# An antibody Fv against a BolA family regulator

Let's begin with the surface our antibody covers. The target is a BolA family transcriptional regulator from Pseudomonadota, and the site spans a helical stretch, where charged and hydrophobic side chains mingle, plus neighbouring strands and loops.

The target: MLHPEQVKSLIENVIPCEFVAVEGDGHHFFAQIVSAEFEGKNRLTRHRLIKDGLAAQLVSNELHALSISVAATPAEWAAKQSA

Our starting Fv: VH: EVQLVQSGAEVKKPGESLKISCKGSGYILTHLFIGWVRQMPGKGLEWMGLILLADSFTEYSPSFQGQVTISADKSITTAYLQWSSLKASDTAMYYCARLNPFTQTALDSWGQGTLVTVSS VL: DIVMTQTPLSSPVTLGQPASISCRSSQSVVNDFGVTLLSWLQQRPGQPPRLLIYEASNRASGVPDRFSGSGAGTDFTLKISRVEAEDVGVYYCMQFLGATATFGGGTKVEIK

Every structure and binding effect we discuss is computed rather than measured. Binder residues carry VH or VL, numbered sequentially along each chain; all others are the target's. Each trial is compared with the baseline, the best design so far, and swaps carry forward only when they improve on it.

## Trial 1

For VH Asp55 to Phe with VL Phe33 to Asn, predicted affinity declines sharply. In the baseline, VH Asp55 in CDR-H2 forms a salt bridge with Arg43, while VL Phe33 in CDR-L1 rests against Leu49, Asp52, Gly53 and Ala56. The variant has no reliable pose, and either loss could contribute.

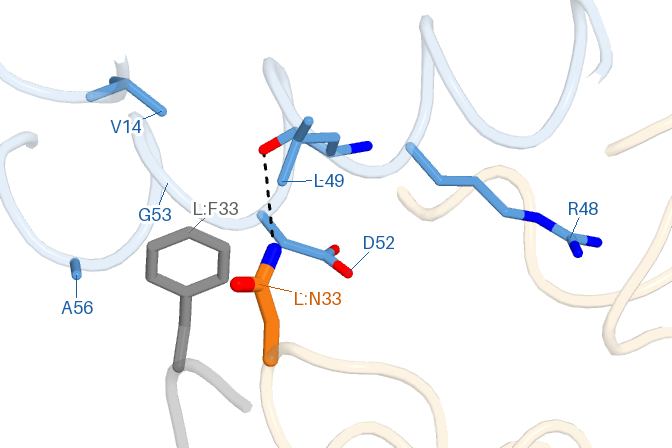
VL Phe33 (gray) to Asn (orange), with target residues including Leu49, Asp52 and Ala56 in blue. Here and below, any dashes link polar atoms that lie close in one sampled model; the discussion ignores those that don't recur across predictions.

## Trial 2

The binder bearing VH Phe57 to Tyr and VH Leu99 to Ala is predicted to underperform the baseline. VH Phe57 lies against Asn42 and Arg43, and VH Leu99 in CDR-H3 grazes Leu44. The added hydroxyl or lost bulk may be responsible, but we have no dependable pose to check.

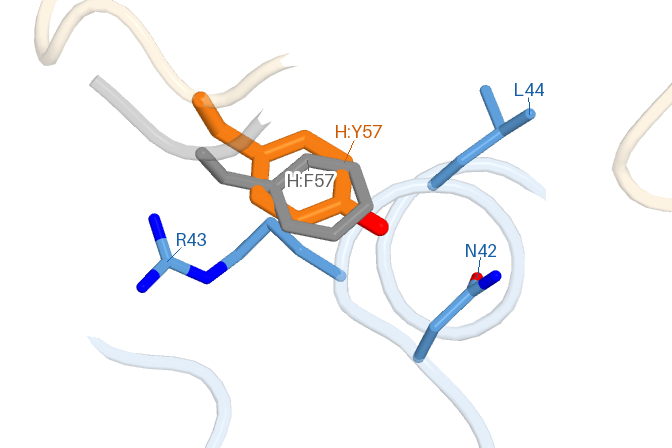
VH Phe57 to Tyr, with Asn42, Arg43 and Leu44.

## Trial 3

Let's talk about VH Thr30 to Ser with VH Leu99 to Val. The pair hurts predicted binding. VH Thr30 in CDR-H1 has no lasting target contact, VH Leu99 only brushes Leu44, and the new pose is uncertain, so contacts explain little.

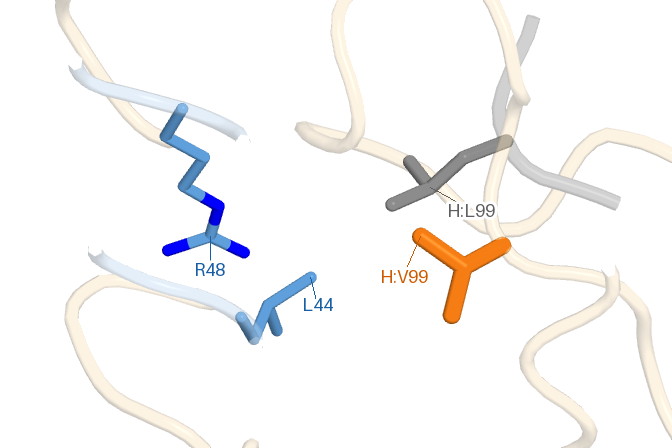
VH Leu99 to Val, with Leu44 and Arg48.

## Trial 4

We examine VH Leu50 to Asp with VH Glu59 to Thr, and find a large predicted loss. In CDR-H2, VH Leu50 skims Leu44 and VH Glu59 hydrogen-bonds to Asn42. No trustworthy pose emerges; perhaps charge is unwelcome beside Leu44, or threonine cannot reach Asn42.

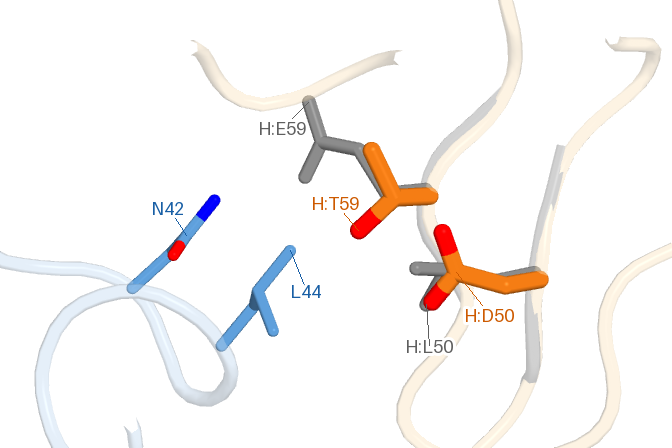
VH Leu50 to Asp and VH Glu59 to Thr, laid onto the earlier pose, with Asn42 and Leu44.

## Trial 5

Once we swap VH Asp55 to Pro, the modelled binder holds on far more loosely. Proline cannot form the Arg43 salt bridge, and it also constrains the loop's backbone. Without a convincing pose, both explanations remain open.

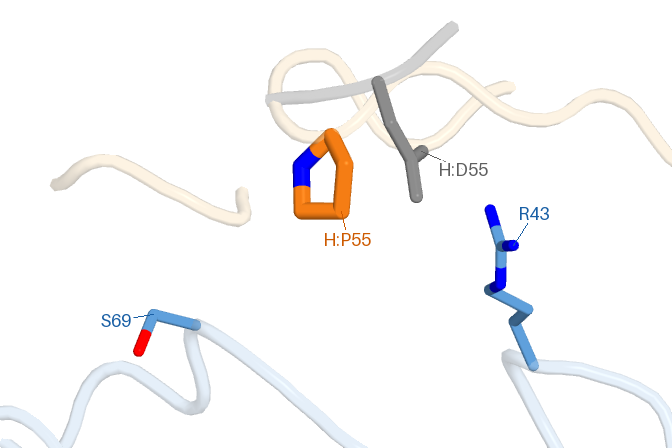
VH Asp55 to Pro, with Arg43 and Ser69.

## Trial 6

For VH Pro101 to Tyr with VH Thr105 to Trp, predicted affinity holds steady. In CDR-H3, VH Tyr101 trades a backbone hydrogen bond to Lys51 for packing there and a bond to Leu66's backbone. VH Trp105, at a previously idle position, meets His47, Arg48, Lys51 and Asp52. Other residues lose contacts with His47 and Arg48, possibly cancelling these gains.

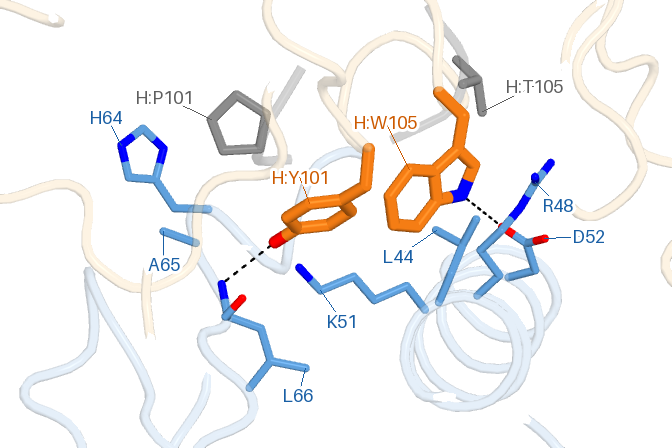
VH Pro101 to Tyr and VH Thr105 to Trp, old binder laid onto the new pose, with Arg48, Lys51 and Leu66.

## Trial 7

The binder bearing VL Phe33 to Trp and VL Phe96 to Tyr falls below the baseline in prediction. VL Phe33 covers the Leu49 patch, and VL Phe96 in CDR-L3 leans on Leu44 and Arg48. Larger, more polar rings may fit poorly, though the pose is unresolved.

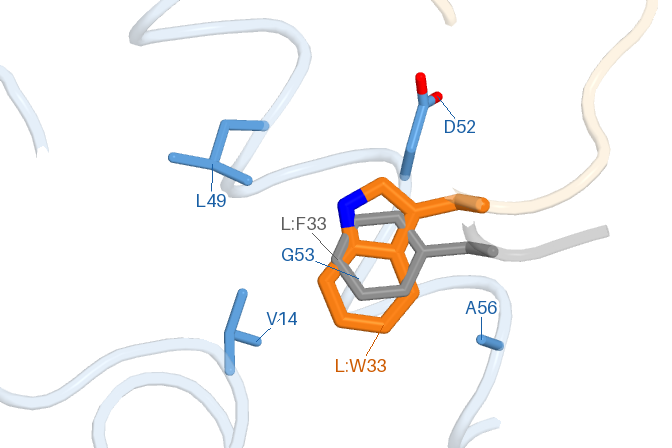
VL Phe33 to Trp, with Leu49, Asp52 and Ala56.

## Trial 8

Now consider VL Phe33 to Asn with VL Gly98 to Asp. Predicted binding is essentially unchanged. VL Asn33 exchanges the ring's packing for a hydrogen bond to Asp52, and VL Asp98 bonds to Asn42 where glycine's backbone bonded to Arg48. These polar contacts may compensate for the missing ring.

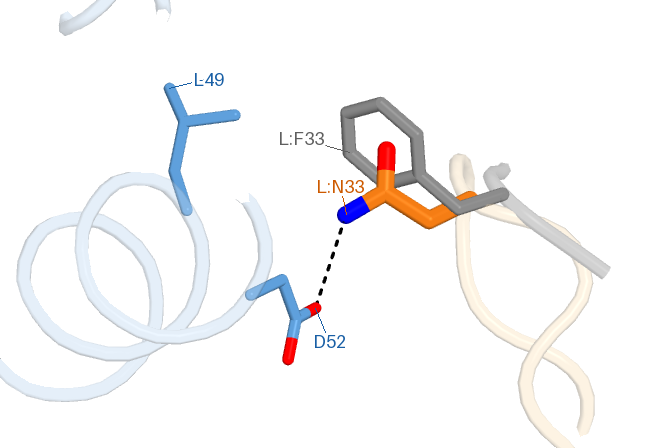
VL Phe33 to Asn, old binder laid onto the new pose, with Leu49 and Asp52.

## Trial 9

We examine VH Gln104 to Leu, and the result is a predicted gain. This CDR-H3 position keeps its backbone hydrogen bond to Arg48 and now nestles against Leu44, His47 and Arg48, although VH Leu52 leaves His47. Leucine probably suits the nonpolar parts of those helical side chains. This becomes our baseline.

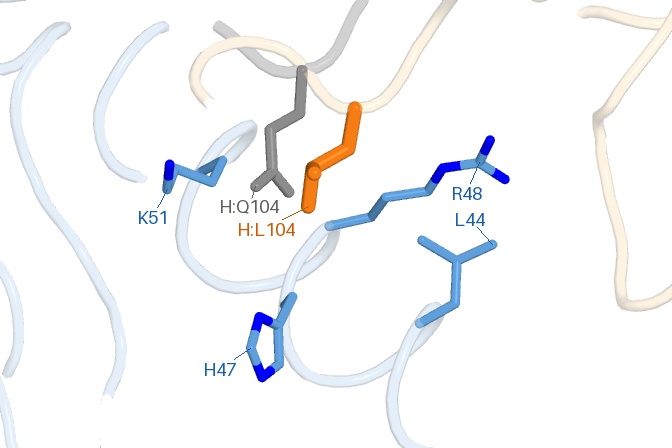
VH Gln104 to Leu, with Leu44, His47, Arg48 and Lys51.

## Trial 10

With VH Phe57 to Asp and VL Leu37 to Tyr in place, the binder is expected to bind more tightly. VH Asp57 keeps the packing against Arg43 and adds a salt bridge. In CDR-L1, VL Tyr37 presses on Arg48, which leucine only grazed, and hydrogen-bonds to Asp52. Either polar pairing could help, and both swaps carry forward.

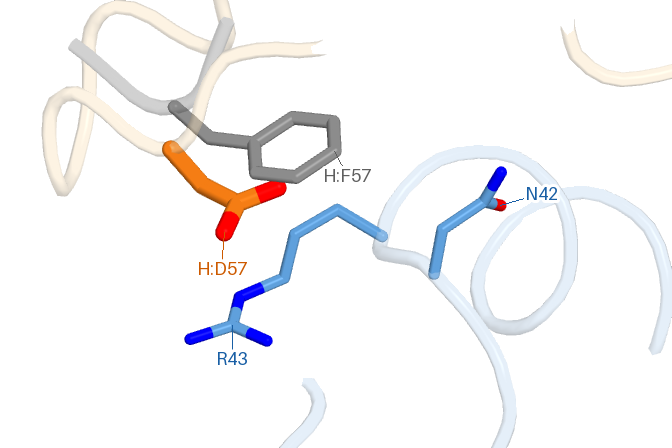
VH Phe57 to Asp, with Asn42 and Arg43.

## Trial 11

For VH Leu50 to Ile with VH Asp57 to Thr, computed affinity stays about level. VH Ile50 loses touch with Leu44, and VH Thr57 lies against Arg43 without the salt bridge. VL Gly98 regains its backbone bond to Arg48, perhaps offsetting those losses.

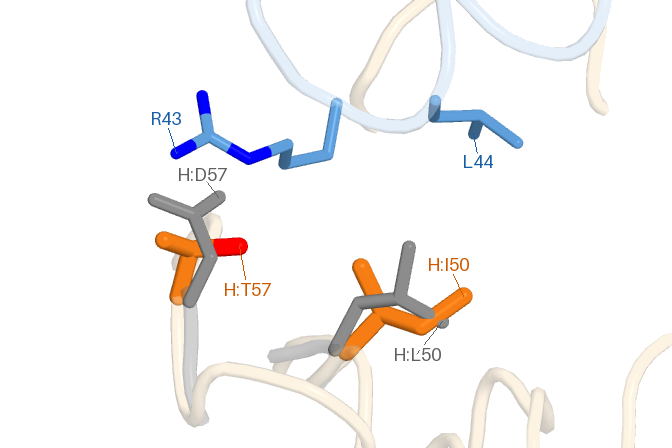
VH Leu50 to Ile and VH Asp57 to Thr, with Arg43 and Leu44.

## Trial 12

The binder bearing VH Phe102 to Tyr and VL Leu97 to Arg is predicted to perform like the baseline. VH Tyr102 keeps Ala65 and adds His64. VL Arg97 still bonds to Arg48 through its backbone, which may explain why such a different side chain is tolerated.

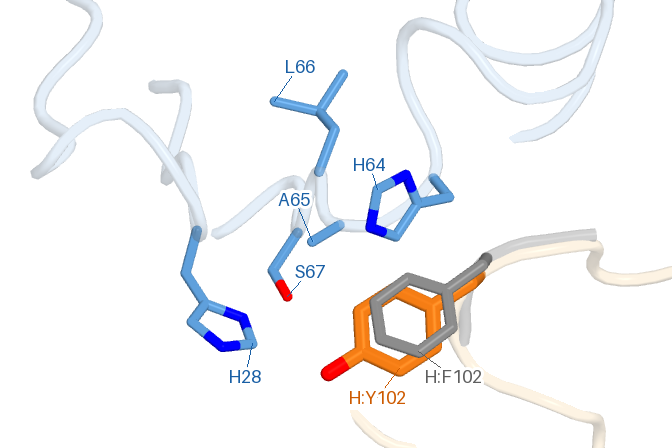
VH Phe102 to Tyr, with His64 and Ala65.

## Trial 13

Let's turn to VH Leu99 to Ile with VH Leu104 to Trp. Together they help predicted binding. VH Ile99 stays against Leu44, while VH Trp104 leaves His47 and Arg48 for Lys51, Leu66 and Ile68, hydrogen-bonding to Leu66's backbone. VH Phe102 also gains His28, Phe30 and a backbone bond with Leu66. Fuller engagement of the strands may be the benefit. Both swaps join the baseline.

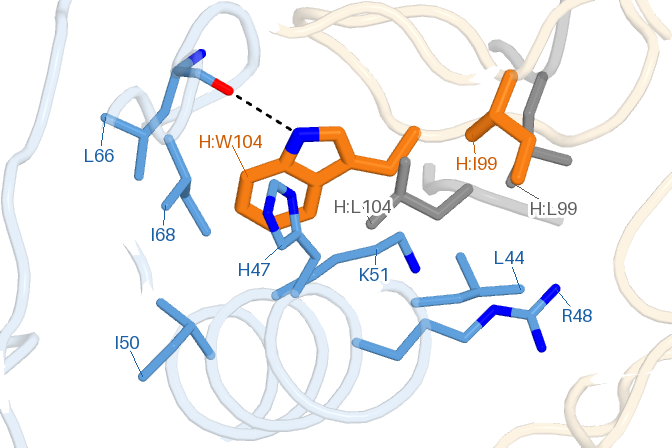
VH Leu99 to Ile and VH Leu104 to Trp, with Leu44, Lys51, Leu66 and Ile68.

## Trial 14

We assess VH Thr30 to Pro with VH Ile99 to Leu, and see a steep predicted loss. The first position still makes no stable contact, and the second still touches Leu44. Elsewhere, the Leu66 hydrogen bonds vanish, as does a salt bridge from VL Glu55 to Lys51. Either swap might act indirectly, through loop shape.

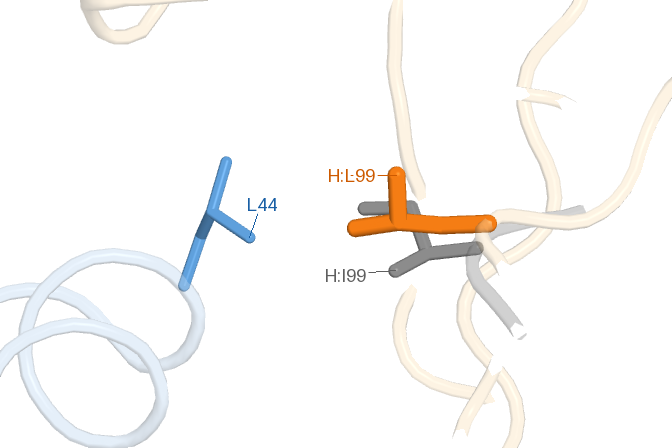
VH Ile99 to Leu, with Leu44.

## Trial 15

Once we swap VL Asn31 to Val, modelled binding loosens. This CDR-L1 asparagine hydrogen-bonds to Asp52, whereas nonpolar valine merely brushes it. That missing bond is a likely cause, though VH Asp57 also loses its Arg43 salt bridge and VL Phe33 leaves Leu49.

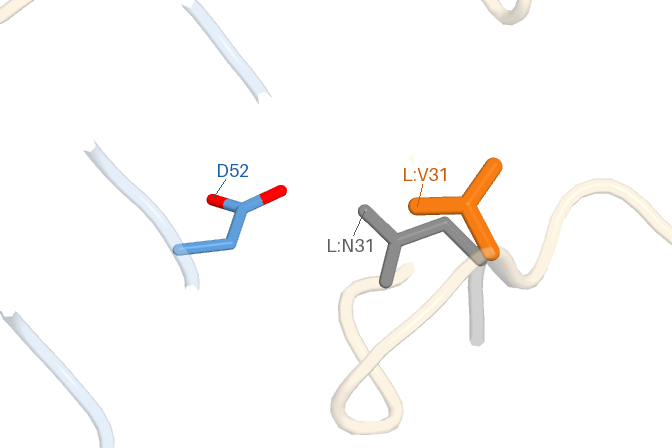
VL Asn31 to Val, with Asp52.

## Trial 16

For VL Phe33 to Arg with VL Phe96 to Ser, predicted affinity drops steeply. VL Arg33 only skims the patch its ring covered, and VL Ser96 keeps the backbone bond to Arg48 but loses Leu44. The pose shifts, and VH Trp104 gives up Ile68 and its Leu66 bond. Lost hydrophobic packing is a plausible cause.

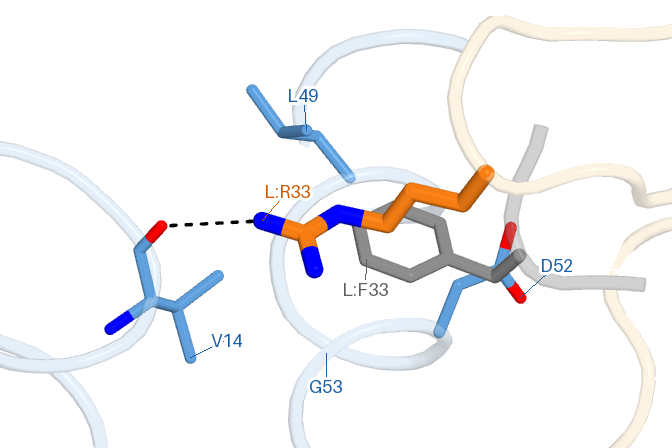
VL Phe33 to Arg, with Val14, Leu49, Asp52 and Gly53.

## Trial 17

The binder bearing VH His31 to Asp and VL Val35 to Met is predicted to fall far short of the baseline. In CDR-H1, VH Asp31 trades Ile68 and Ser69 for Ser67 and a salt bridge with Lys51. VL Met35, like valine, touches Asp52. The pose shifts, bringing VH Trp104 onto Arg48 and breaking VH Asp57's bridge to Arg43. That rearrangement may outweigh the new charge pair.

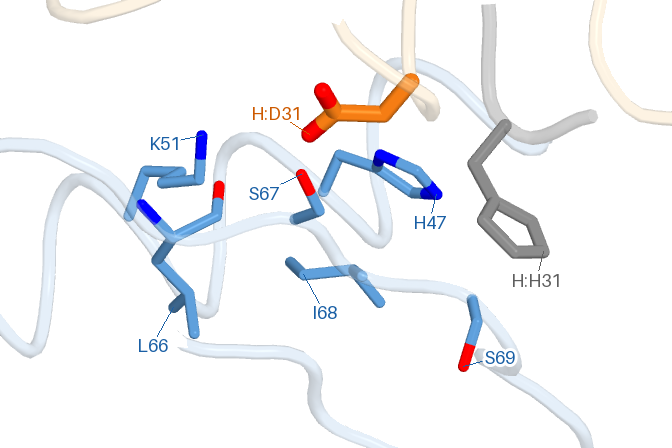
VH His31 to Asp, with Lys51, Ser67, Ile68 and Ser69.

## Trial 18

Let's talk about VH His31 to Asp with VH Trp104 to Leu. The pair helps predicted binding and is kept. VH Asp31 again reaches Lys51 and Ser67, and also hydrogen-bonds to Ile68's backbone. VH Leu104 leaves the strand for Leu44, His47 and Arg48, still touching Lys51. Aspartate and tryptophan may compete around Lys51, but the previous trial also changed VL Val35, so we cannot be sure.

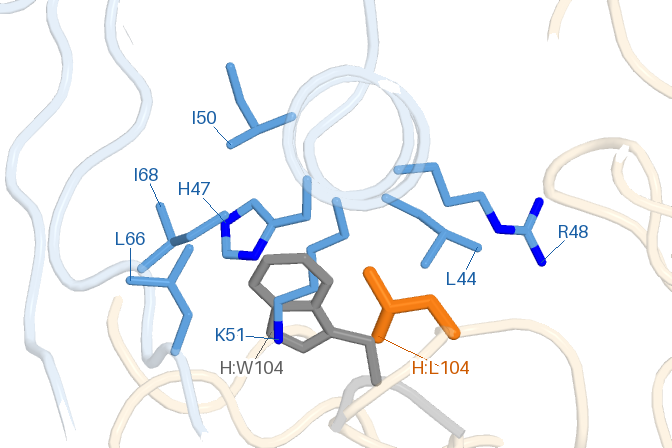
VH Trp104 to Leu, with Leu44, His47, Arg48 and Lys51.

## What this target wants

That variant is our overall best: VH: EVQLVQSGAEVKKPGESLKISCKGSGYILTDLFIGWVRQMPGKGLEWMGLILLADSDTEYSPSFQGQVTISADKSITTAYLQWSSLKASDTAMYYCARINPFTLTALDSWGQGTLVTVSS VL: DIVMTQTPLSSPVTLGQPASISCRSSQSVVNDFGVTYLSWLQQRPGQPPRLLIYEASNRASGVPDRFSGSGAGTDFTLKISRVEAEDVGVYYCMQFLGATATFGGGTKVEIK

It carries VH Asp31, VH Asp57, VH Ile99, VH Leu104 and VL Tyr37, and is predicted to bind far better than the start.

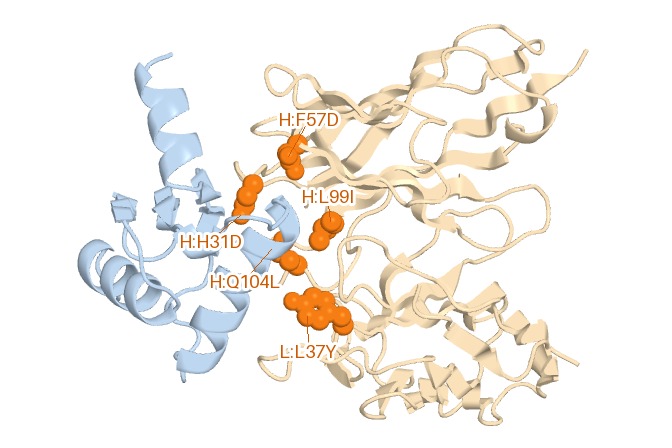
The final complex, target pale blue and binder pale orange, with side chains that differ from the start as orange spheres.

The predictions favor a hydrophobic centre around Leu44 and His47, built from VH Phe33, VH Ile99, VH Leu104 and VL Phe96. Around it, they favor acids facing basic residues: VH Asp55 and the more replaceable VH Asp57 at Arg43, and VH Asp31 at Lys51 when accompanied by VH Leu104. Asp52 is served by hydrogen-bond donors, VL Asn31 and VL Tyr37, with VL Phe33 covering the adjacent patch, while the CDR-L3 backbone holds Arg48.

They argue against removing VH Asp55 or making VL Asn31 nonpolar. On evidence from paired swaps only, they also discourage small side chains at VH position 99 and replacing both VL interface phenylalanines together. Above all, they favor swaps that suit their neighbours, since a contact gained in one loop can cost another elsewhere.